The target is a DUF952 domain-containing protein from Nitriliruptor.

Target sequence: MLVEQPVTPILHIAVATEWEAAGSSYAPPAFTEDGFVHCSAPHQIATVADARFAGREDLVVLTIDSTRLTAPVVWEDLADEGQQFPHVYGPIDRTAVLEARPYRPGPDGRFPRPL

Starting nanobody binder, numbered sequentially along its chain: QVQLVESGGGLVQVGGSLRLSCVVSGSIDIIYRMGWYRQAPGKRREMVADIANSGSTNYAGSVKGRFTISRDNAKKTSYLQMNNVKPEDTGVYYCRLPGPRSYWGQGTQVTVSS

Structure prediction before any mutation:
């Protein structure tokens, strides 16, 4: 008997022009530094956005179906920040991206939770 | 097969210095990040420092200004220079390569005596 697990999307904040310029796979410039793509769970992403992308209006949020990724996803806390984040150890295939939506601060200057 | 071997641990007096090394061997083409972690008795293993492929570094607040991480990409080796050591620095120091299969060394003991 097969037990279906719910799809648990992971999210990635990209610079819109970098996402648009990507071919069949995407990796941000930091990938050459880190060896992985930084991602977030839905409950984590607004805090990440506020901390790292304050005031940016040139972003998209990618909604990623982790089951479609060919690269491994590892939940880890490399910087010892007290919570684990999903790290994708390879480029993101475009076929794993369910949606790319513009992502910008709301009227209060804070990023909204996209999911 | 990838192996990490730490060396350089031992006994050091408070205020002294010690240099740890981690040599990576085996089938690995690119080493993106190399990290040092430590674990004192009864405590969680904690990050001490890491260094990216480019040489960019991160440090735990408790060691900033006292410890320096470096790497020699040709030798596949990471170094942790520990200066002005304190009793709180006592523990087993582990080298780590993060990745889909995270690799850890066996650890090297550092004991700071007064």
């Amino acid at each position: 008997m097969l037990v279906e697990q719910p799809v648990t999307p992971i999210l990635h904040i990209a610079v819109a022009t970098e996402w648009e310029a990507a071919g069949s796979s995407y990796a941000p410039p930091a990938f050459t530094e880190d060896g992985f793509v930084h991602c977030s769970a839905p409950h984590q992403i607004a805090t990440v956005a506020d901390a790292r992308f304050a005031g940016r209006e040139d972003l998209v949020v990618l909604t990623i179906d982790s089951t479609r990724l060919t690269a491994p996803v590892v939940w880890e806390d490399l910087a010892d920040e007290g919570q684990q984040f999903p790290h994708v150890y390879g480029p993101i295939d475009r076929t794993a991206v369910l949606e790319a939506r513009p992502y910008r601060p709301g009227p209060d200057g804070r990023f909204p939770r996209p999911l | 097969q990838v192996q990490l071997v730490e060396s350089g641990g031992g006994l050091v007096q408070v205020g002294g210095s010690l240099r740890l090394s981690c040599v990576v061997s085996g089938s690995i083409d690119i080493i993106y990040r190399m990290g040092w972690y430590r674990q004192a008795p009864g405590k969680r293993r904690e990050m001490v420092a890491d260094i990216a492929n480019s040489g960019s570094t991160n440090y735990a607040g408790s060691v900033k200004g006292r410890f320096t991480i470096s790497r020699d990409n040709a030798k596949k080796t990471s170094y942790l220079q520990m200066n002005n050591v304190k009793p709180e620095d006592t523990g087993v120091y582990y080298c780590r390569l993060p990745g889909p299969r995270s690799y850890w060394g066996q650890g090297t003991q550092v004991t700071v005596s007064s």

All structures and outcomes here are computed predictions, with no binding measurements behind them.

What does S54D do in the binder's CDR2 loop, where S54 hydrogen-bonds to target E33? The mutation is predicted to be harmful, so the starting nanobody remains the working design. The variant has no reliable placement on the target. A likely reason is that aspartate brings a negative charge beside the negative glutamate.

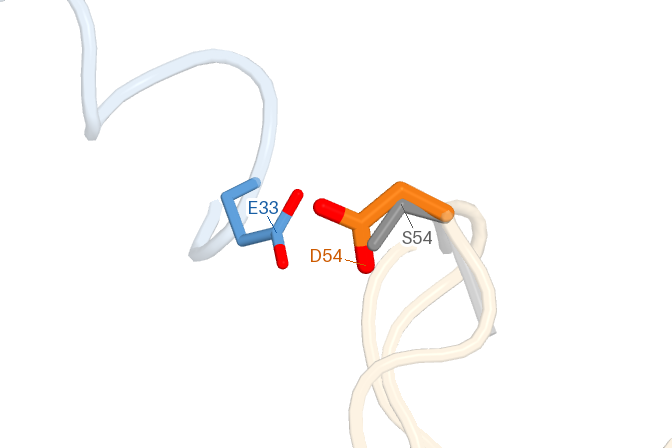
S54D laid onto the earlier pose near target E33, with the old side chain in gray, the new one in orange and the target in blue. Throughout, dashed lines are the polar contacts of just the one model drawn; some don't hold up in repeat predictions, and the text doesn't count them.

How about S54L+R101E, which puts leucine in place of that same serine and reverses the charge of a CDR3 residue with no lasting target contact? The pair is predicted to be very helpful, and both mutations enter the working design. L54 rests against target E33 and hydrogen-bonds to it through the backbone, while E101 stays out of steady contact. Binder N53 now lies against E33 too, bonding to the backbones of target T32 and E33. The contacts point to leucine seating CDR2 more closely, but the trial does not separate the two mutations.

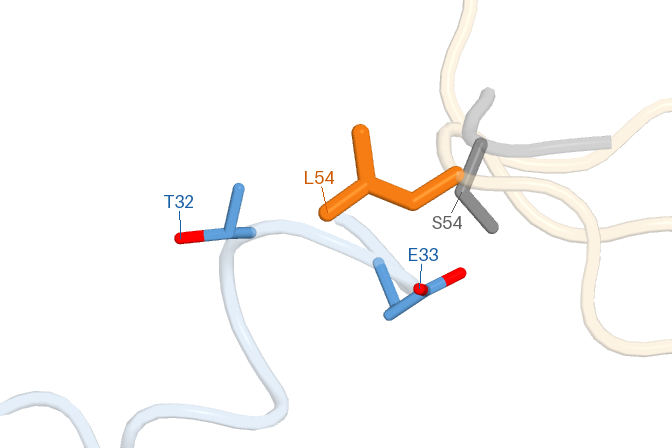
S54L beside target T32 and E33.

Binder A52, also in CDR2, touches target E33, so what follows from A52N? This is predicted to be very harmful, and alanine stays. No dependable complex emerges. Asparagine is larger and more polar than alanine, and it may not fit where the loop approaches the target.

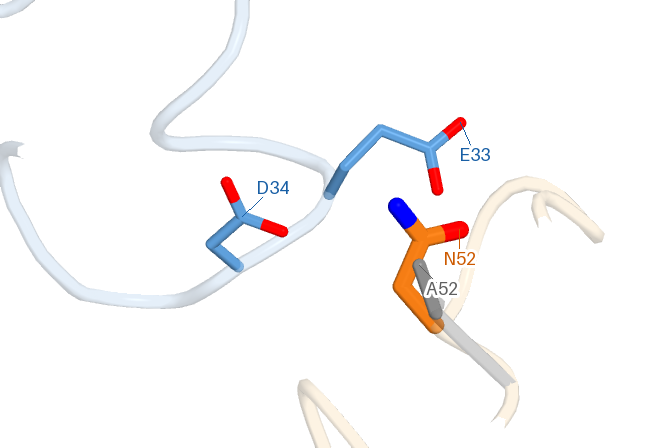
A52N laid onto the earlier pose, with target E33 and D34.

In CDR3, binder P100 sits against target P72 and Y89; what happens with P100F? The swap is predicted to be strongly harmful and is dropped. With the binder's position now uncertain, there are no new contacts to interpret. Proline is compact and restricts its own backbone, so phenylalanine could both crowd the site and loosen the loop.

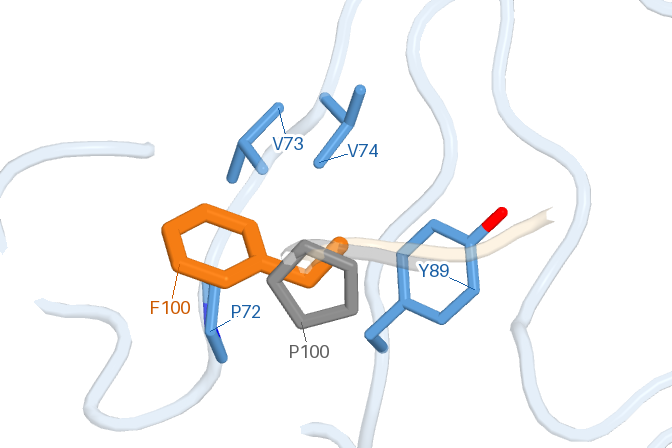
P100F laid onto the earlier pose, with target P72, V73, V74 and Y89.

What comes of N53R, given that binder N53 leans on target E33, pairs backbones with it and hydrogen-bonds to the backbone of target T32? It is predicted to be helpful, and R53 joins the working design. Arginine keeps the E33 contacts but gives up the bond to T32, so contacts alone do not explain the gain. Its positive charge may suit the acidic stretch at target E33 and D34, even without a salt bridge.

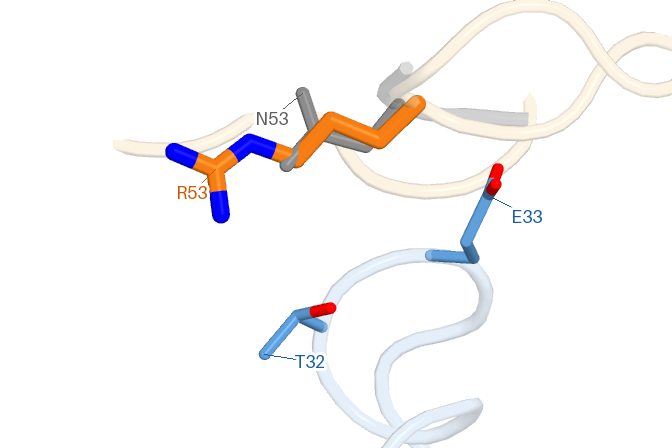
N53R beside target T32 and E33.

With binder R53 lying against target E33 and bonded to its backbone, how does R53L fare? Leucine is predicted to be very harmful here, so arginine is kept. L53 makes the same contacts, although framework residue M47 parts from target A79. Since both asparagine and arginine do better, this position probably prefers a polar side chain next to the charged target surface.

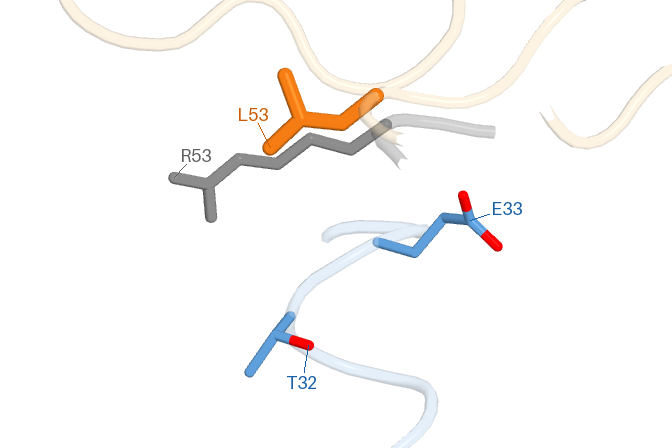
R53L beside target T32 and E33.

What about Y32R in CDR1, where the binder's tyrosine covers target T32, D34 and G35? The mutation is predicted to be highly harmful and is not carried forward. R32 lies against target Y89 instead, while binder R33 and R53 stop packing against target D34 and E33, respectively. New contacts from binder S56 to target E33 and binder P100 to target V74 apparently do not compensate. The flat ring probably supplies a fit that a flexible, charged chain cannot, even near acidic residues.

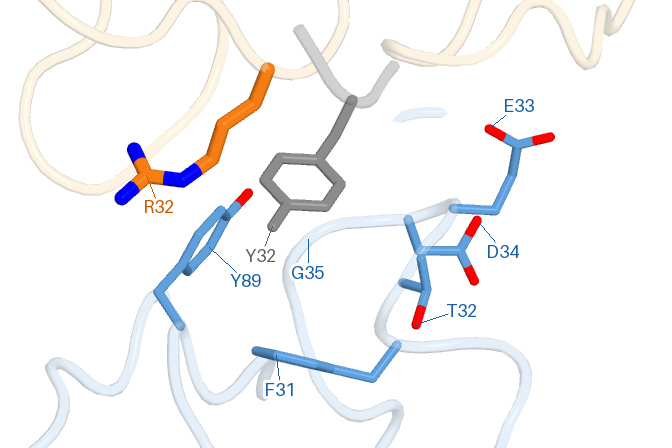
Y32R among target F31, T32, E33, D34, G35 and Y89.

What if A52G removes the methyl group from the binder alanine that touches target E33? This is predicted to be helpful, and the working design takes on G52. Glycine itself only grazes E33, but its neighbors engage further: R53 adds a backbone hydrogen bond to E33, S56 also bonds to E33, and L54 reaches target T32. Binder R33 and M47 lose contact with target F36 and A79, respectively. Taken with A52N, this suggests that less bulk at position 52, or a more flexible backbone, lets CDR2 settle against the target helix.

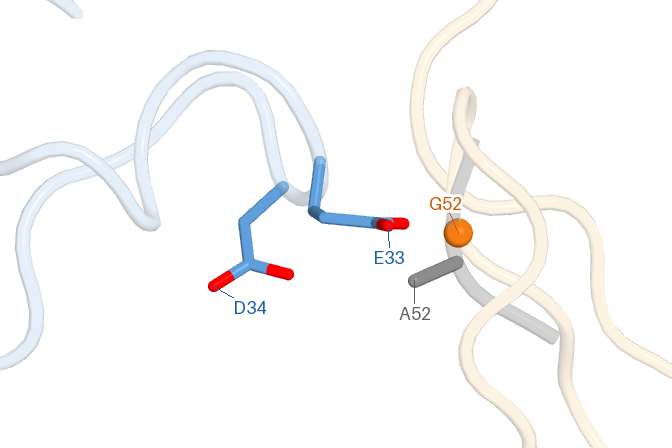
A52G beside target E33 and D34.

Binder R96, at the base of CDR3, now only brushes target E76 and L78, so what does R96W bring? It is predicted to be very harmful, and R96 remains. The nanobody adopts a different pose, with W96 against target P72 and Y89, the patch that P100 occupies in the working design. The bulky ring may be incompatible with the earlier arrangement. A residue with little direct contact is therefore not necessarily free to change.

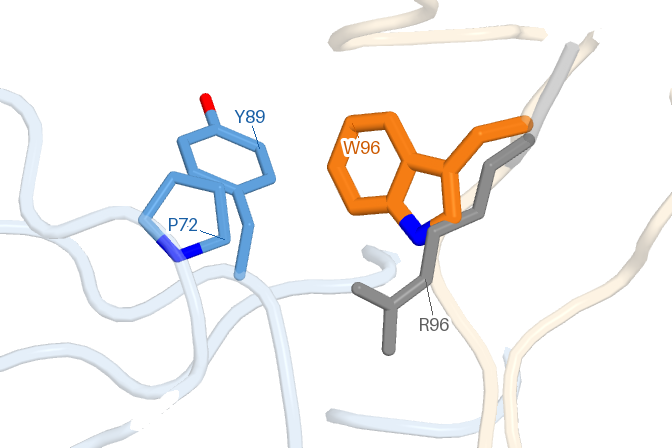
R96W with the old binder laid onto the new pose, near target P72 and Y89.

How does R53L+S102R turn out, when binder R53 touches target T32 and E33 and has backbone bonds to E33, while S102 in CDR3 has no persistent partner? Together they are predicted to be strongly harmful, and neither is kept. The variant cannot be placed with confidence. The earlier R53L trial makes leucine a plausible cause, and restoring the net charge at position 102 does not rescue it. The effect of S102R alone is unknown.

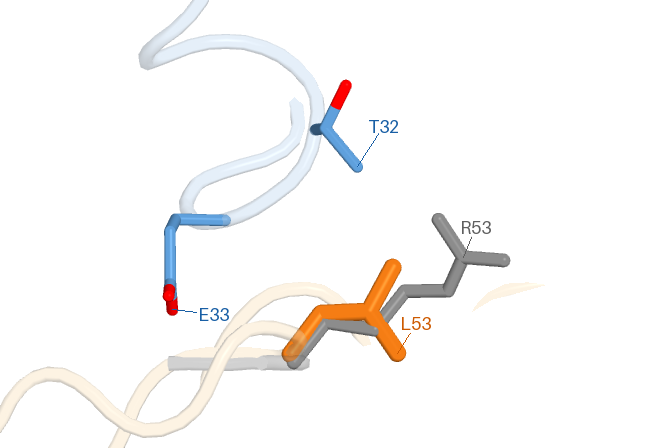
R53L from the paired trial laid onto the earlier pose, with target T32 and E33.

What happens when P100D puts an acid where the binder's proline meets target P72 and Y89? The change is predicted to be very harmful, so proline stays. D100 still touches P72 but loses Y89, and binder M47 loses a backbone hydrogen bond to target D80. In CDR2, R53 and G55 gain hydrogen bonds to target T32 and E33, respectively. A carboxylate is costly to pull out of water and probably makes a poor partner for this largely nonpolar patch.

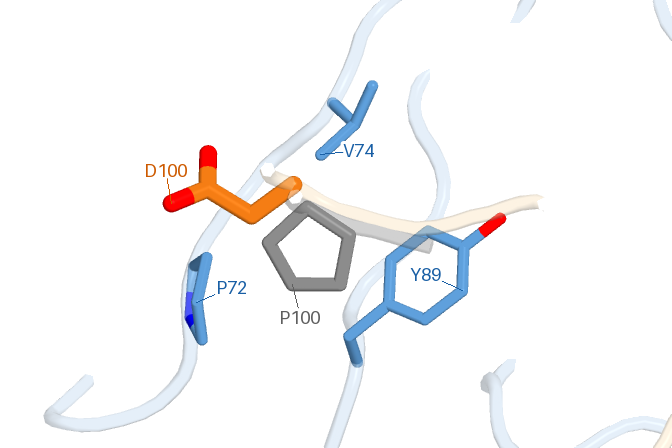
P100D beside target P72, V74 and Y89.

And what of R53K+P100F, which changes both the binder arginine against target T32 and E33 and the proline against target P72 and Y89? This combination is predicted to be highly harmful and is set aside. It yields no trustworthy pose. P100F alone behaves the same way in an earlier design and could account for the result, leaving open whether lysine can stand in for arginine.

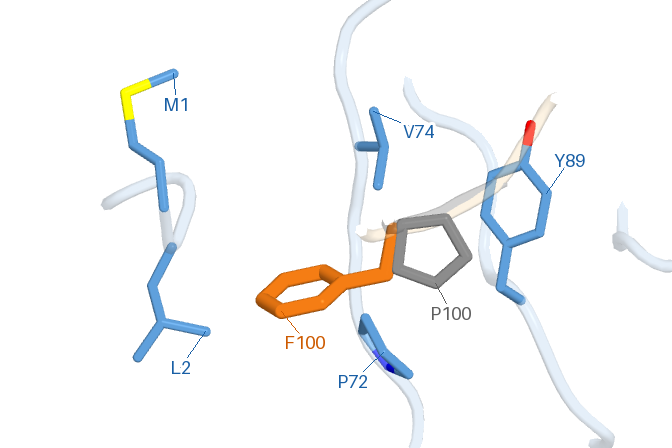
P100F with target M1, L2, P72, V74 and Y89.

How does P100L compare, offering target P72 and Y89 a branched hydrocarbon in place of the binder's proline? It too is predicted to be very harmful, and the working design is unchanged. L100 touches target P72 and V74 but not Y89, and binder M47 comes away from target D80. Aromatic, acidic and aliphatic replacements all fare badly, which suggests that proline's shape and backbone constraint matter more than nonpolar character alone.

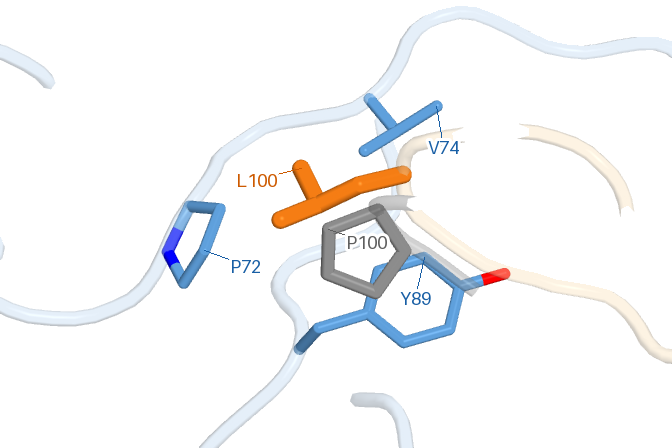
P100L beside target P72, V74 and Y89.

What results from G52H+G99N, where binder G52 scarcely reaches target E33 and G99 in CDR3 hydrogen-bonds through its backbone to target Y89? The pair is predicted to be severely harmful, so both glycines remain. No clear binding arrangement is found. Histidine may crowd CDR2, in line with the size trend at position 52, and asparagine may distort CDR3, but their effects cannot be told apart.

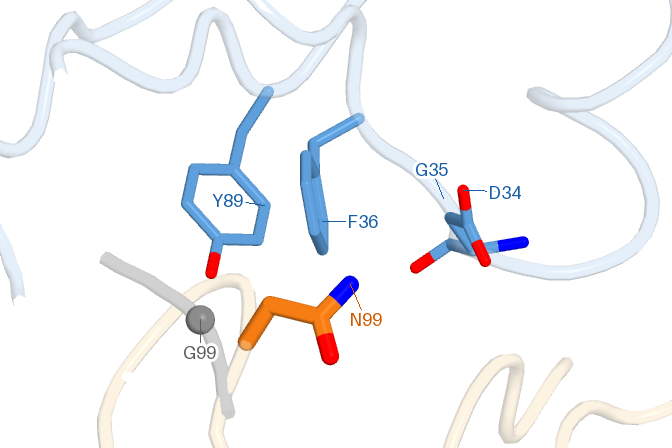
G99N laid onto the earlier pose, with target D34, G35, F36 and Y89.

Binder L54 lies across target T32 and E33 with a backbone bond to E33; what difference does L54I make? It is predicted to be harmless, with no clear gain, and the working design keeps leucine. I54 preserves those contacts. Binder G55 and S56 gain backbone bonds to target E33, while binder R33 stops packing against target D34. The two isomers are alike in size and hydrophobicity, which probably lets either do this job.

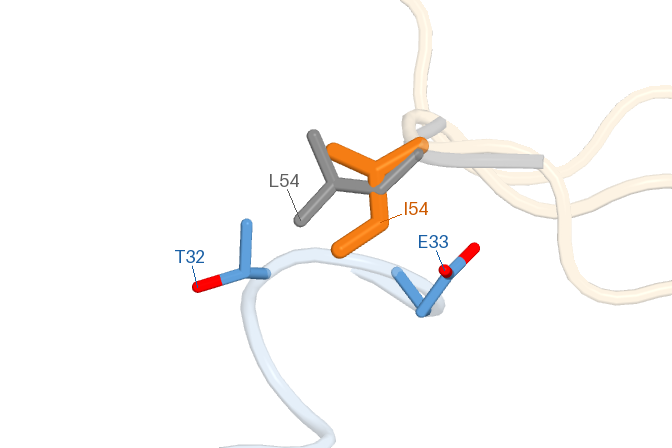
L54I beside target T32 and E33.

What is the effect of S56V+G99Q, replacing the binder serine that hydrogen-bonds to target E33 and the glycine whose backbone bonds to target Y89? These are predicted to be very harmful together, and neither is adopted. The modelled complex is too uncertain to show contacts. Valine lacks serine's hydroxyl, and glutamine adds bulk to what may be a tight turn, so either or both could be responsible.

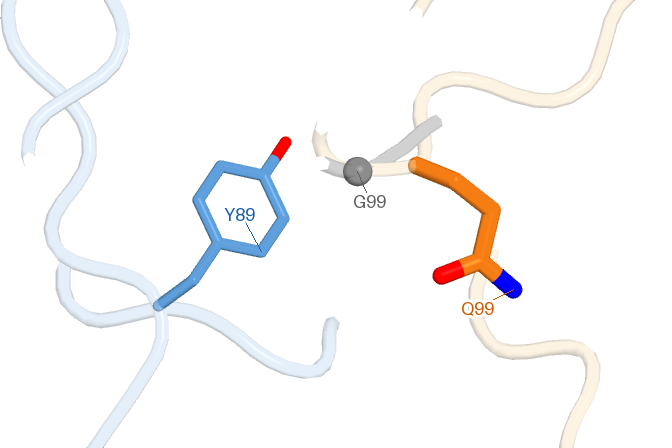
G99Q beside target Y89.

What does Y32T do, placing a small polar residue where the binder's tyrosine spans target T32, D34 and G35? It is predicted to be harmful, and tyrosine is retained. The new threonine still touches target D34 and G35 and adds a hydrogen bond to the D34 backbone, but no longer reaches target T32. As with Y32R, the ring's broad coverage seems to be worth more than the new contacts.

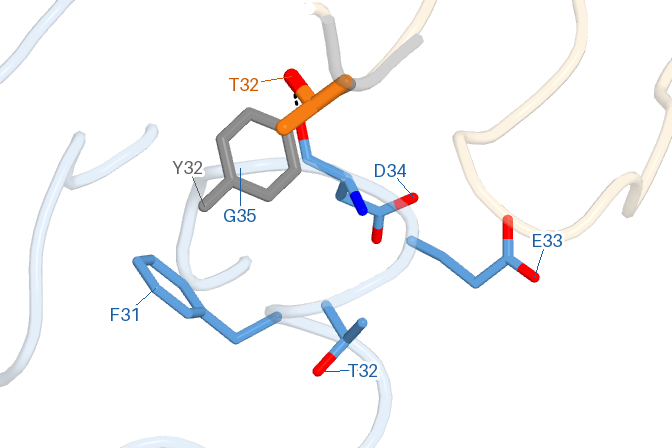
Y32T among target F31, T32, E33, D34 and G35.

The best design overall carries A52G+N53R+S54L+R101E. Together these mutations are predicted to be very helpful relative to the start, and the interface is modelled with confidence.

Final sequence: QVQLVESGGGLVQVGGSLRLSCVVSGSIDIIYRMGWYRQAPGKRREMVADIGRLGSTNYAGSVKGRFTISRDNAKKTSYLQMNNVKPEDTGVYYCRLPGPESYWGQGTQVTVSS

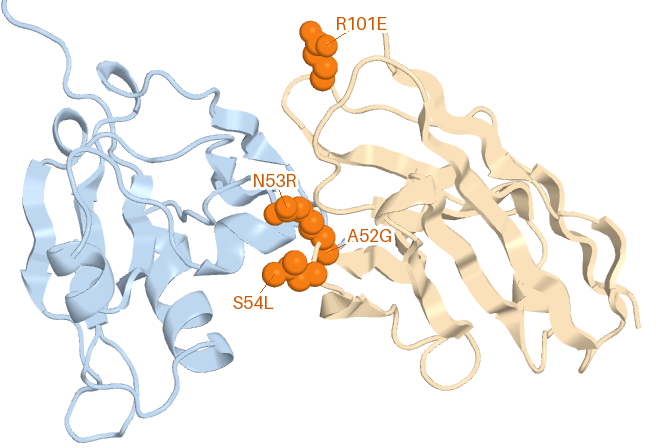
The whole final complex, with the target in pale blue, the binder in pale orange and the side chains that differ from the start as orange spheres.

The predictions favor a binder that fits closely around the target's acidic helical stretch, T32 to D34. In CDR2, that means glycine at 52, arginine at 53 and leucine or isoleucine at 54, with S56 and the loop's backbone hydrogen-bonding to target E33. In CDR1, they favor tyrosine at 32 lying across target T32, D34 and G35, while binder R33 forms a salt bridge with D34.

In CDR3, the predictions favor keeping R96 and a proline at 100 against target P72 and Y89. Next to it, binder G99 bonds to Y89 and P98 rests on target L78. The framework also takes part, with Y37 bonding to the backbone of target L78, R44 forming a salt bridge with target D80, and M47 lying against D80. No trial isolates binder R33, S56, P98, G99, E101 or these framework residues, so their individual importance is uncertain.

The changes the predictions disfavor are added bulk at binder position 52, leucine at 53, an acid at 54, arginine or threonine at 32, tryptophan at 96 and every tested replacement of P100.